Nanobody variants against glycine cleavage system H protein

The binder, a nanobody, covered a largely acidic surface of glycine cleavage system H protein, made up of strands, loops and a helical patch. All structures and outcomes here were computed, and none was measured in an experiment.

Target sequence: MAEVAKDLLYTKDHEWIKVDGDVYEIGLADYAQDSLGDIVYVELPDVDDEIDAEDSVASVESVKAASEVYTPFACTIVEVNEELDDEPGNINKAPYESWIAKVKFEDFDESKLMNADEYEKFLGEL

Starting binder sequence: EVQLLESGGGEVQPGGSLRLSCAASGFTFRRPMLHWYRQAPGKQREWVSTITAAGRTRYAESVKGRFTISRDNAKNTLYLQMSSLRAEDTAVYYCARLNPLSSRRDVWGQGTLVTVKP

In silico complex, binder last:
Amino acid sequence: MAEVAKDLLYTKDHEWIKVDGDVYEIGLADYAQDSLGDIVYVELPDVDDEIDAEDSVASVESVKAASEVYTPFACTIVEVNEELDDEPGNINKAPYESWIAKVKFEDFDESKLMNADEYEKFLGEL
Amino acid sequence: EVQLLESGGGEVQPGGSLRLSCAASGFTFRRPMLHWYRQAPGKQREWVSTITAAGRTRYAESVKGRFTISRDNAKNTLYLQMSSLRAEDTAVYYCARLNPLSSRRDVWGQGTLVTVKP
Repeated sequence: MAEVAKDLLYTKDHEWIKVDGDVYEIGLADYAQDSLGDIVYVELPDVDDEIDAEDSVASVESVKAASEVYTPFACTIVEVNEELDDEPGNINKAPYESWIAKVKFEDFDESKLMNADEYEKFLGEL
Repeated sequence: EVQLLESGGGEVQPGGSLRLSCAASGFTFRRPMLHWYRQAPGKQREWVSTITAAGRTRYAESVKGRFTISRDNAKNTLYLQMSSLRAEDTAVYYCARLNPLSSRRDVWGQGTLVTVKP
């Protein structure tokens, strides 16, 4: 049963977004890590990368599959979680504490994201 | 308008070589992982190879040592170099951009036929 953190926003590709002032954290939701299995590799972006809306900011590789981590809005990478280079399994252990990148969004629009209740409903339809 | 377009298929003798190309448009080519799949007549489509943004590569066991995936970000083109070809490599080959958790962004090319003559 997938966990859903109450204080985050979510995408249909199972990313979570956390607001932290004018910076946002992007990570993978519990559903994603559970579906992928043990994550053995994370390919992080470079700081200062400029990424278009709906494009990949990172990828994760498990023993079963590889997946992209997308951004909902155009963004600039301001920080990457380098612990994931050495400990990619933190995404499995604590998905909502294991941010992958911190970004500054262009044109952030909360109405295009799901809150926790909407995301729980979305998961039930899968 | 995301598009993937394969080319380079054809007929080849056993032990021969072919290079497949996949021209991409409508997305930032260097960012996503890209894949090759193939489908033999009457069979399910099967994974062949993957290349990540950083250039890490993976191969199905049946093609290791014979096939090489590569990408040219300047030309927005994915390649599959095939060598030591066998009859069982006969298939339609597809390039793809896929996400195993959500098919909403999946893009497949139309495919290119590779025939290894007996």

Numbering is sequential along each chain and follows no antibody scheme. Target residues are marked as such, and all others are the binder's. Each variant was built on the running best, initially the starting design, and compared with it.

1. In models of the complex, the R56K+R105Y variant bound less favorably than the running best. In CDR2, K56 still lay against target Y41 but lacked the arginine's salt bridge to target E61. In CDR3, Y105 still touched target D13, E54 and Y70 but could not form salt bridges with the acids. Lost charge pairing was a likely cause, though neither mutation was isolated.

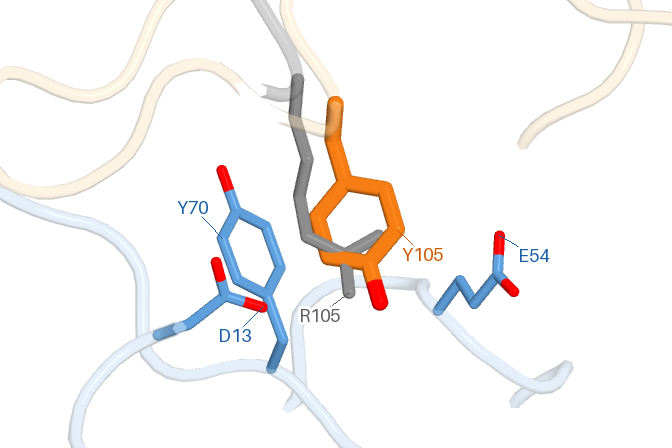
R105Y is shown beside target D13, E54 and Y70, with the old side chain gray, the new one orange and target residues blue. Throughout, dashed lines are the polar contacts of just the one model drawn; only those that persist from model to model count as bonds in the text.

2. The predicted effect of L101N+R104D was that binding got neither stronger nor weaker. In CDR3, L101 had rested on helical target residues A32 and L36, whereas N101 hydrogen-bonded to target S35. D104 put a like charge beside target D13, where the arginine had made a salt bridge. The binder shifted and R30 paired with target E43, which may have compensated. Neither mutation was kept.

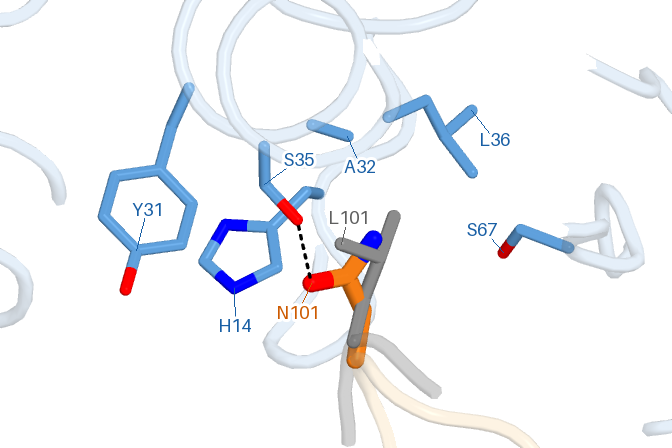
L101N is shown with target A32, S35 and L36.

3. When A54L+R104N was evaluated, the result was predicted to bind as tightly as the running best. CDR2 residue 54 kept its packing and backbone hydrogen bond to target E43, while N104 let go of target K12 and D13. The R104 salt bridge thus seemed dispensable, unless the leucine offset its loss. The starting design stayed in place.

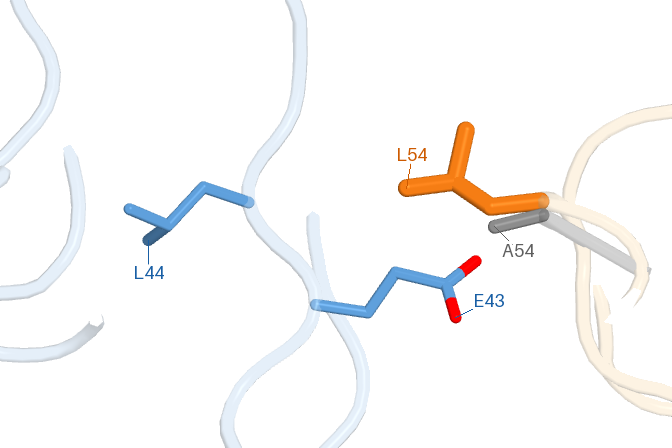
A54L is shown beside target E43 and L44.

4. In the modelled complex, the P32Y+P100D variant bound more favorably than the running best. In CDR1, P32 had only grazed target E68, but Y32 lay against target D55, S56, E68 and Y70 and hydrogen-bonded to target D55 and the S56 backbone. In CDR3, D100 added hydrogen bonding to the backbone of target A66, partly through its own main chain. Tyrosine offers a broad ring and a hydroxyl, and replacing proline frees a backbone NH, so either change could have helped. Both were carried forward.

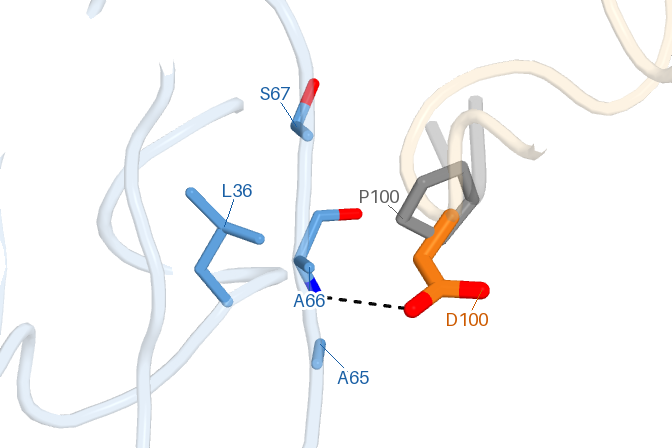
P100D is shown with target A65, A66 and S67.

5. The expected effect of T28S+Y32A+R56F+S102H was weaker binding. S28 still hydrogen-bonded to target D55, and H102 gained bonds to target D13 and S67. However, A32 gave up the tyrosine's broad footprint, F56 lost the salt bridges to target E43 and E61, and the binder shifted. The losses at 32 and 56 probably outweighed the gains.

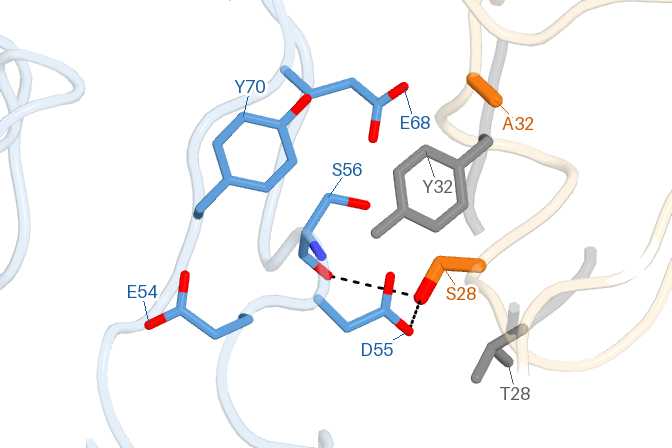
Y32A and T28S are shown with target D55, S56, E68 and Y70.

6. Evaluated alone, T52N gave a binder predicted to be looser than the running best. The CDR2 threonine had hydrogen-bonded to target E43, and the asparagine turned to target E61 instead. The backbone bonds from A53 and A54 to target E43 disappeared, as did the salt bridge from R58 to target E61. This suggested that threonine helped to seat the whole loop.

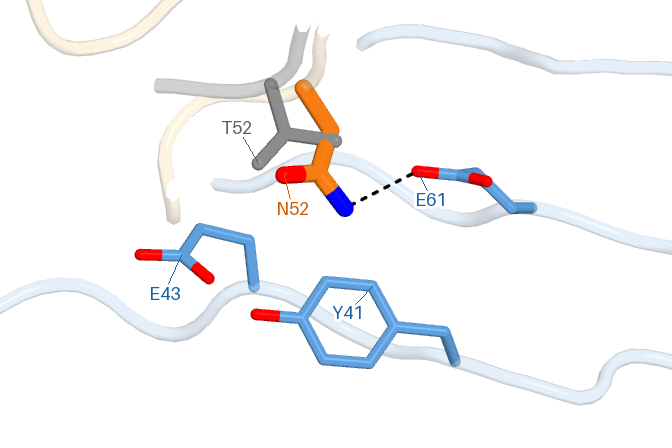
T52N is shown with target Y41, E43 and E61.

7. In the computed complex, the A54Y variant bound more favorably than the running best. Y54 kept the backbone hydrogen bond to target E43 and added packing against that residue, although Y32 lost its bond to the backbone of target S56. The ring presumably covered surface that alanine had left open. A54Y was carried forward.

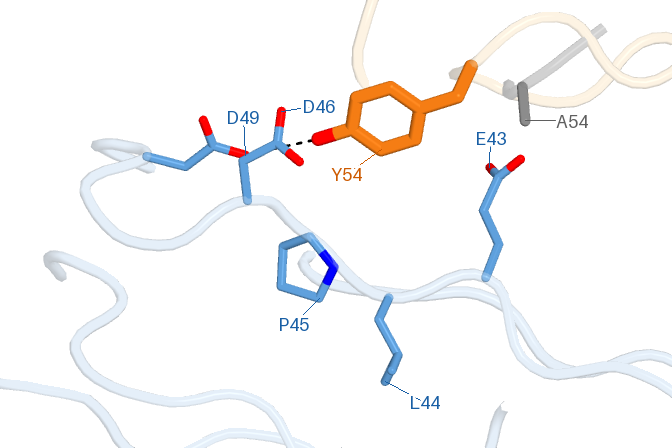
A54Y is shown with target E43, L44, P45 and D46.

8. The predicted effect of L101Q was that binding got weaker. Glutamine retained the leucine's contacts with target A32, L36 and S67 and added a hydrogen bond to target S35, so the contacts did not explain the drop. An amide may suit this partly nonpolar patch less well, although asparagine had been tolerated alongside R104D in the shifted complex of variant 2.

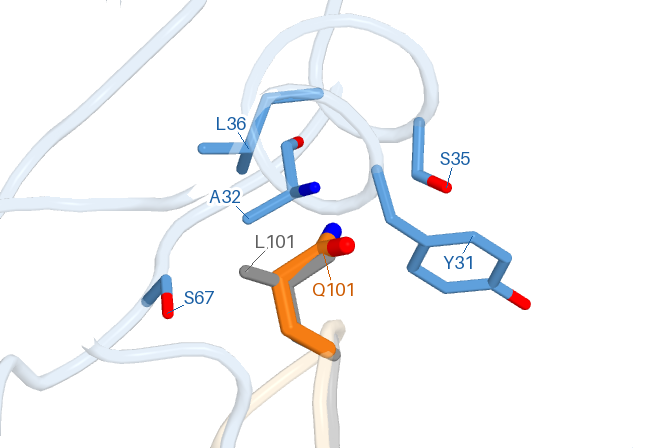
L101Q is shown with target A32, S35, L36 and S67.

9. When R30K+Y54H+R56K+R104G was evaluated, the result was a far looser predicted binder than the running best. K56 lost the salt bridge to target E61, and G104 lost that to target D13. The binder moved, with K30 pairing with target D52 and D55 and H54 reaching target S56 and V57. R31 left target D49 and I51 for target D13 and E54. The new arrangement appeared to be a poor substitute, but no single mutation could be blamed.

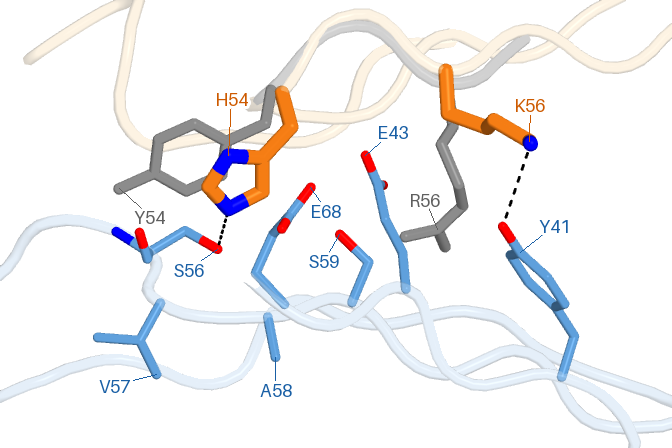
Y54H and R56K are shown with target Y41, E43, S56 and V57, with the old binder overlaid on the new pose.

10. In models of the complex, the M33H+G55H variant bound far less favorably than the running best. In CDR1, M33 had lain against target E61 and A66. H33 instead touched target A66 and S67 and hydrogen-bonded to the target backbone at V60 and S67. In CDR2, H55 found no lasting partner, and T52 lost its bond to target E43. Either a polar ring at 33 or the loss of glycine's flexibility at 55 could have disturbed the fit.

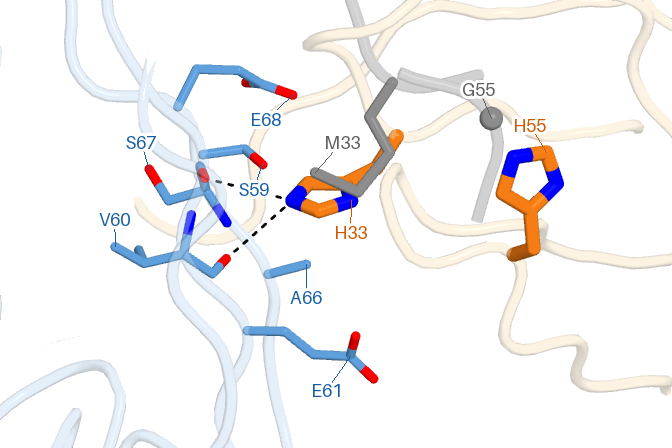
M33H and G55H are shown with target V60, E61, A66 and S67.

11. The expected effect of M33Y was much weaker binding. Y33 kept the backbone hydrogen bond to target E68, extended its packing to target E43 and S59, and hydrogen-bonded to target E61. R31 lost its bond to the backbone of target S56, but the contacts hardly accounted for so large a drop. Flexible methionine may fit here better than a rigid ring, which would also agree with variant 10.

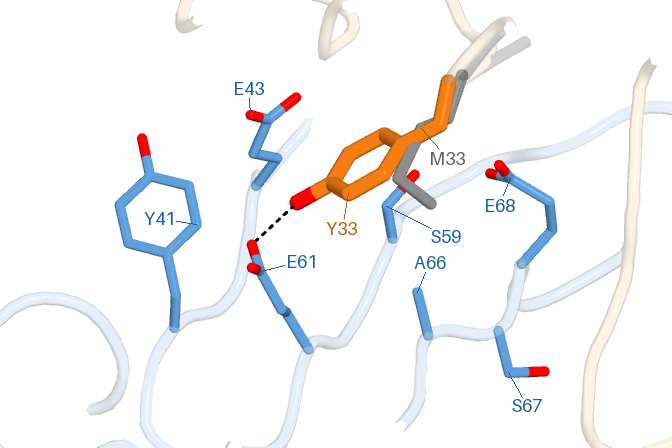
M33Y is shown with target E43, S59, E61, A66 and E68.

12. Evaluated together, T28S+N99Q+D100N+R105K gave a binder predicted to be far looser than the running best. S28 kept the hydrogen bond to target D55, and K105 kept the salt bridges to target D13 and E54 but not the bond to the latter's backbone. Q99 traded hydrogen bonds with target S67 and Y70 for the backbone of target D13, and N100 lost the main-chain pairing with target A66. These chemically mild changes may together have spoiled the hydrogen-bond geometry of CDR3.

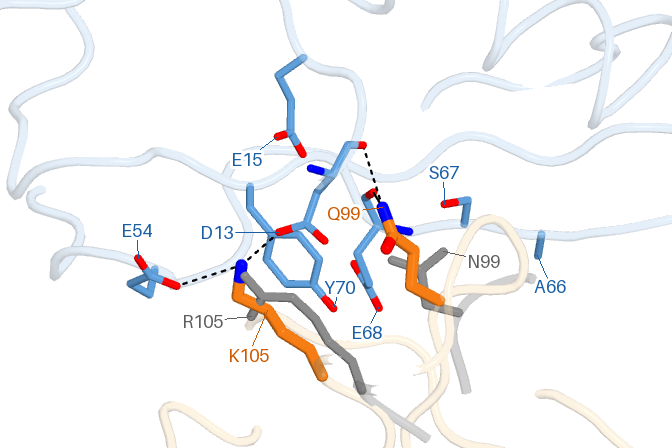
N99Q and R105K are shown with target D13, E54, S67 and Y70.

13. In the modelled complex, the R31H variant bound far less favorably than the running best. In CDR1, H31 still contacted target I51 and S56, but the salt bridge to target D49 was gone. A53 also lost its backbone bond to target E43. Histidine is shorter than arginine and mostly neutral, so this position appeared to need reach and positive charge.

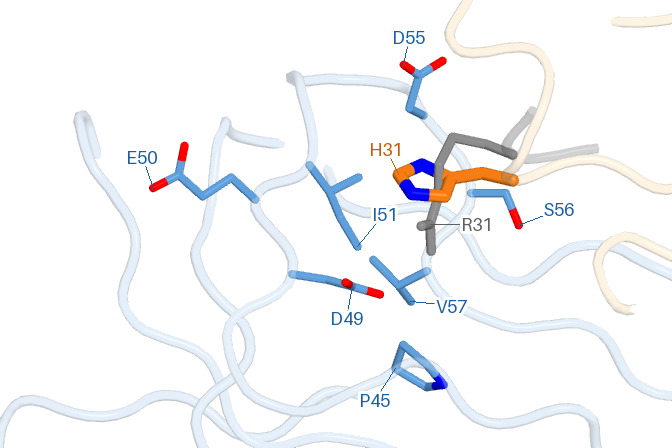
R31H is shown with target D49, I51 and S56.

14. The predicted effect of A53G+G55P+D100A+R104H was that binding got weaker. G53 and A100 preserved main-chain bonds to target E43 and A66, respectively, and P55 made no stable contact. A100 lacked the aspartate's packing against target A65 and its side-chain bond to target A66, while H104 lost the salt bridge to target D13. Those losses or altered CDR2 flexibility could have been responsible.

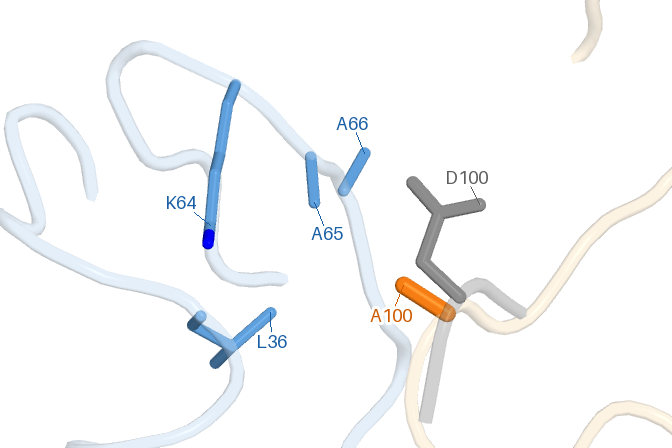
D100A is shown with target K64, A65 and A66.

15. When Y54R+N99G+D100G+R104Y was evaluated, the result was a tighter predicted binder than the running best. R54 held on to target E43 and added a salt bridge to target D46 and a hydrogen bond to the backbone of target L44. G99 bonded to target S67 through its main chain, G100 made only glancing contact, and Y104 replaced the salt bridge to target D13 with a hydrogen bond and packing. Arginine's reach toward another acid was a plausible benefit, but it was not isolated. All four mutations were carried forward.

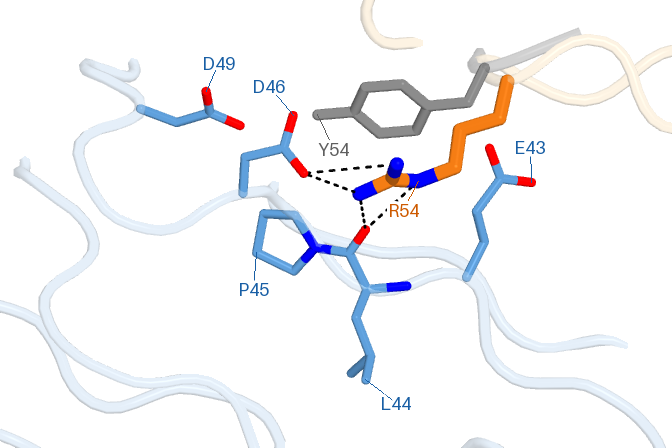
Y54R is shown with target E43, L44 and D46.

16. In the computed complex, the H35L variant bound far less favorably than the running best. Neither residue at this CDR1 position made a persistent contact with the target. Yet the binder moved, separating T28 from target D55 and R31 from target D49 and I51. H35 may have acted indirectly, by supporting the shape of the binding loops.

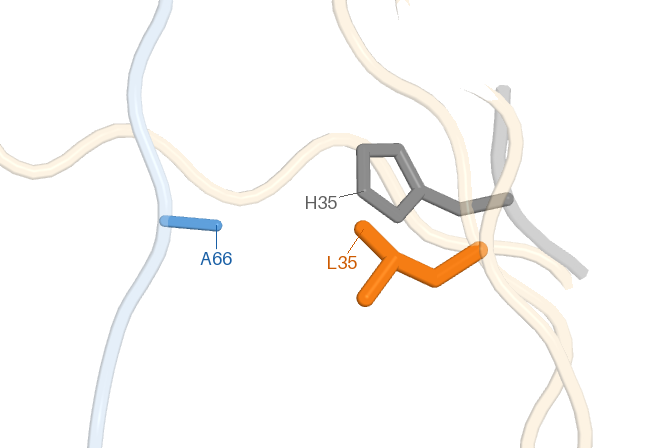
H35L is shown with target A66.

17. The expected effect of R56L was weaker binding. Leucine preserved the packing against target Y41 but could not replace the salt bridge to target E61. As a single mutation, this was the clearest sign that the bridge mattered, and the variants with lysine or phenylalanine here had lost it too.

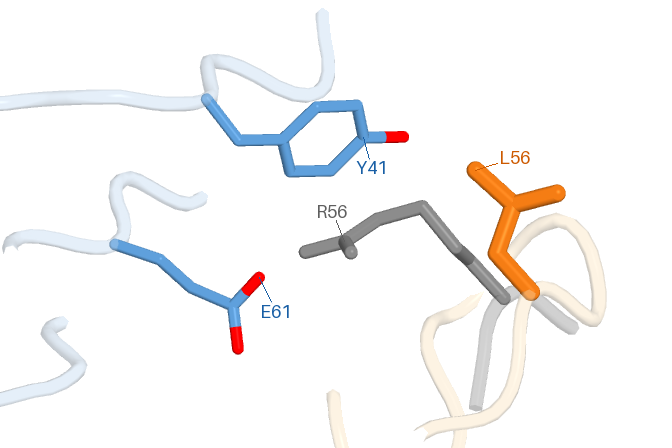
R56L is shown with target Y41 and E61.

The overall best was variant 15, which differed from the start by P32Y+A54R+N99G+P100G+R104Y. It was predicted to bind far more favorably than the starting design, and its interface was modelled with confidence.

Final binder sequence: EVQLLESGGGEVQPGGSLRLSCAASGFTFRRYMLHWYRQAPGKQREWVSTITARGRTRYAESVKGRFTISRDNAKNTLYLQMSSLRAEDTAVYYCARLGGLSSYRDVWGQGTLVTVKP

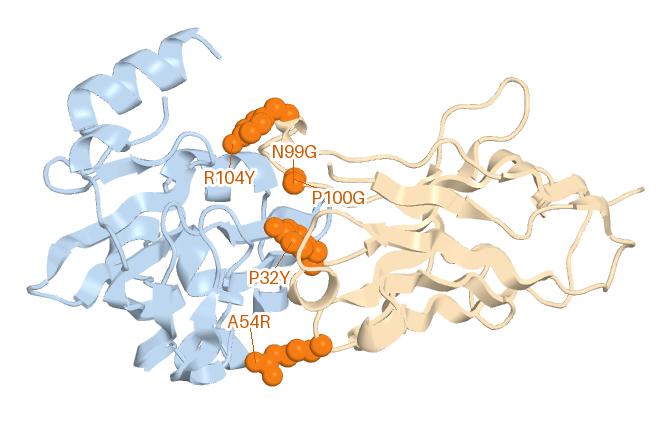
The whole final complex is shown with the target pale blue, the binder pale orange and the side chains that differ from the start as orange spheres.

The predictions favored a binder that met this target's acids with arginines: R31 at target D49, R54 at target D46, R56 and R58 at target E61, and R105 at target D13 and E54. Single mutations supported this most directly at 31 and 56. They also favored flexible methionine at 33, threonine at 52 to hydrogen-bond with target E43, and nonpolar leucine at 101 against target A32 and L36. Tyrosine at 32, spread over target D55, S56 and E68, looked valuable but was only changed alongside other positions. Position 54 accepted tyrosine or arginine, 104 did not need a positive charge, and 99 and 100 tolerated glycine in combination.

The predictions argued against rings at 33, histidine at 31, asparagine at 52, glutamine at 101, giving up the arginine at 56, and leucine in place of H35, even though that residue made no lasting contact with the target.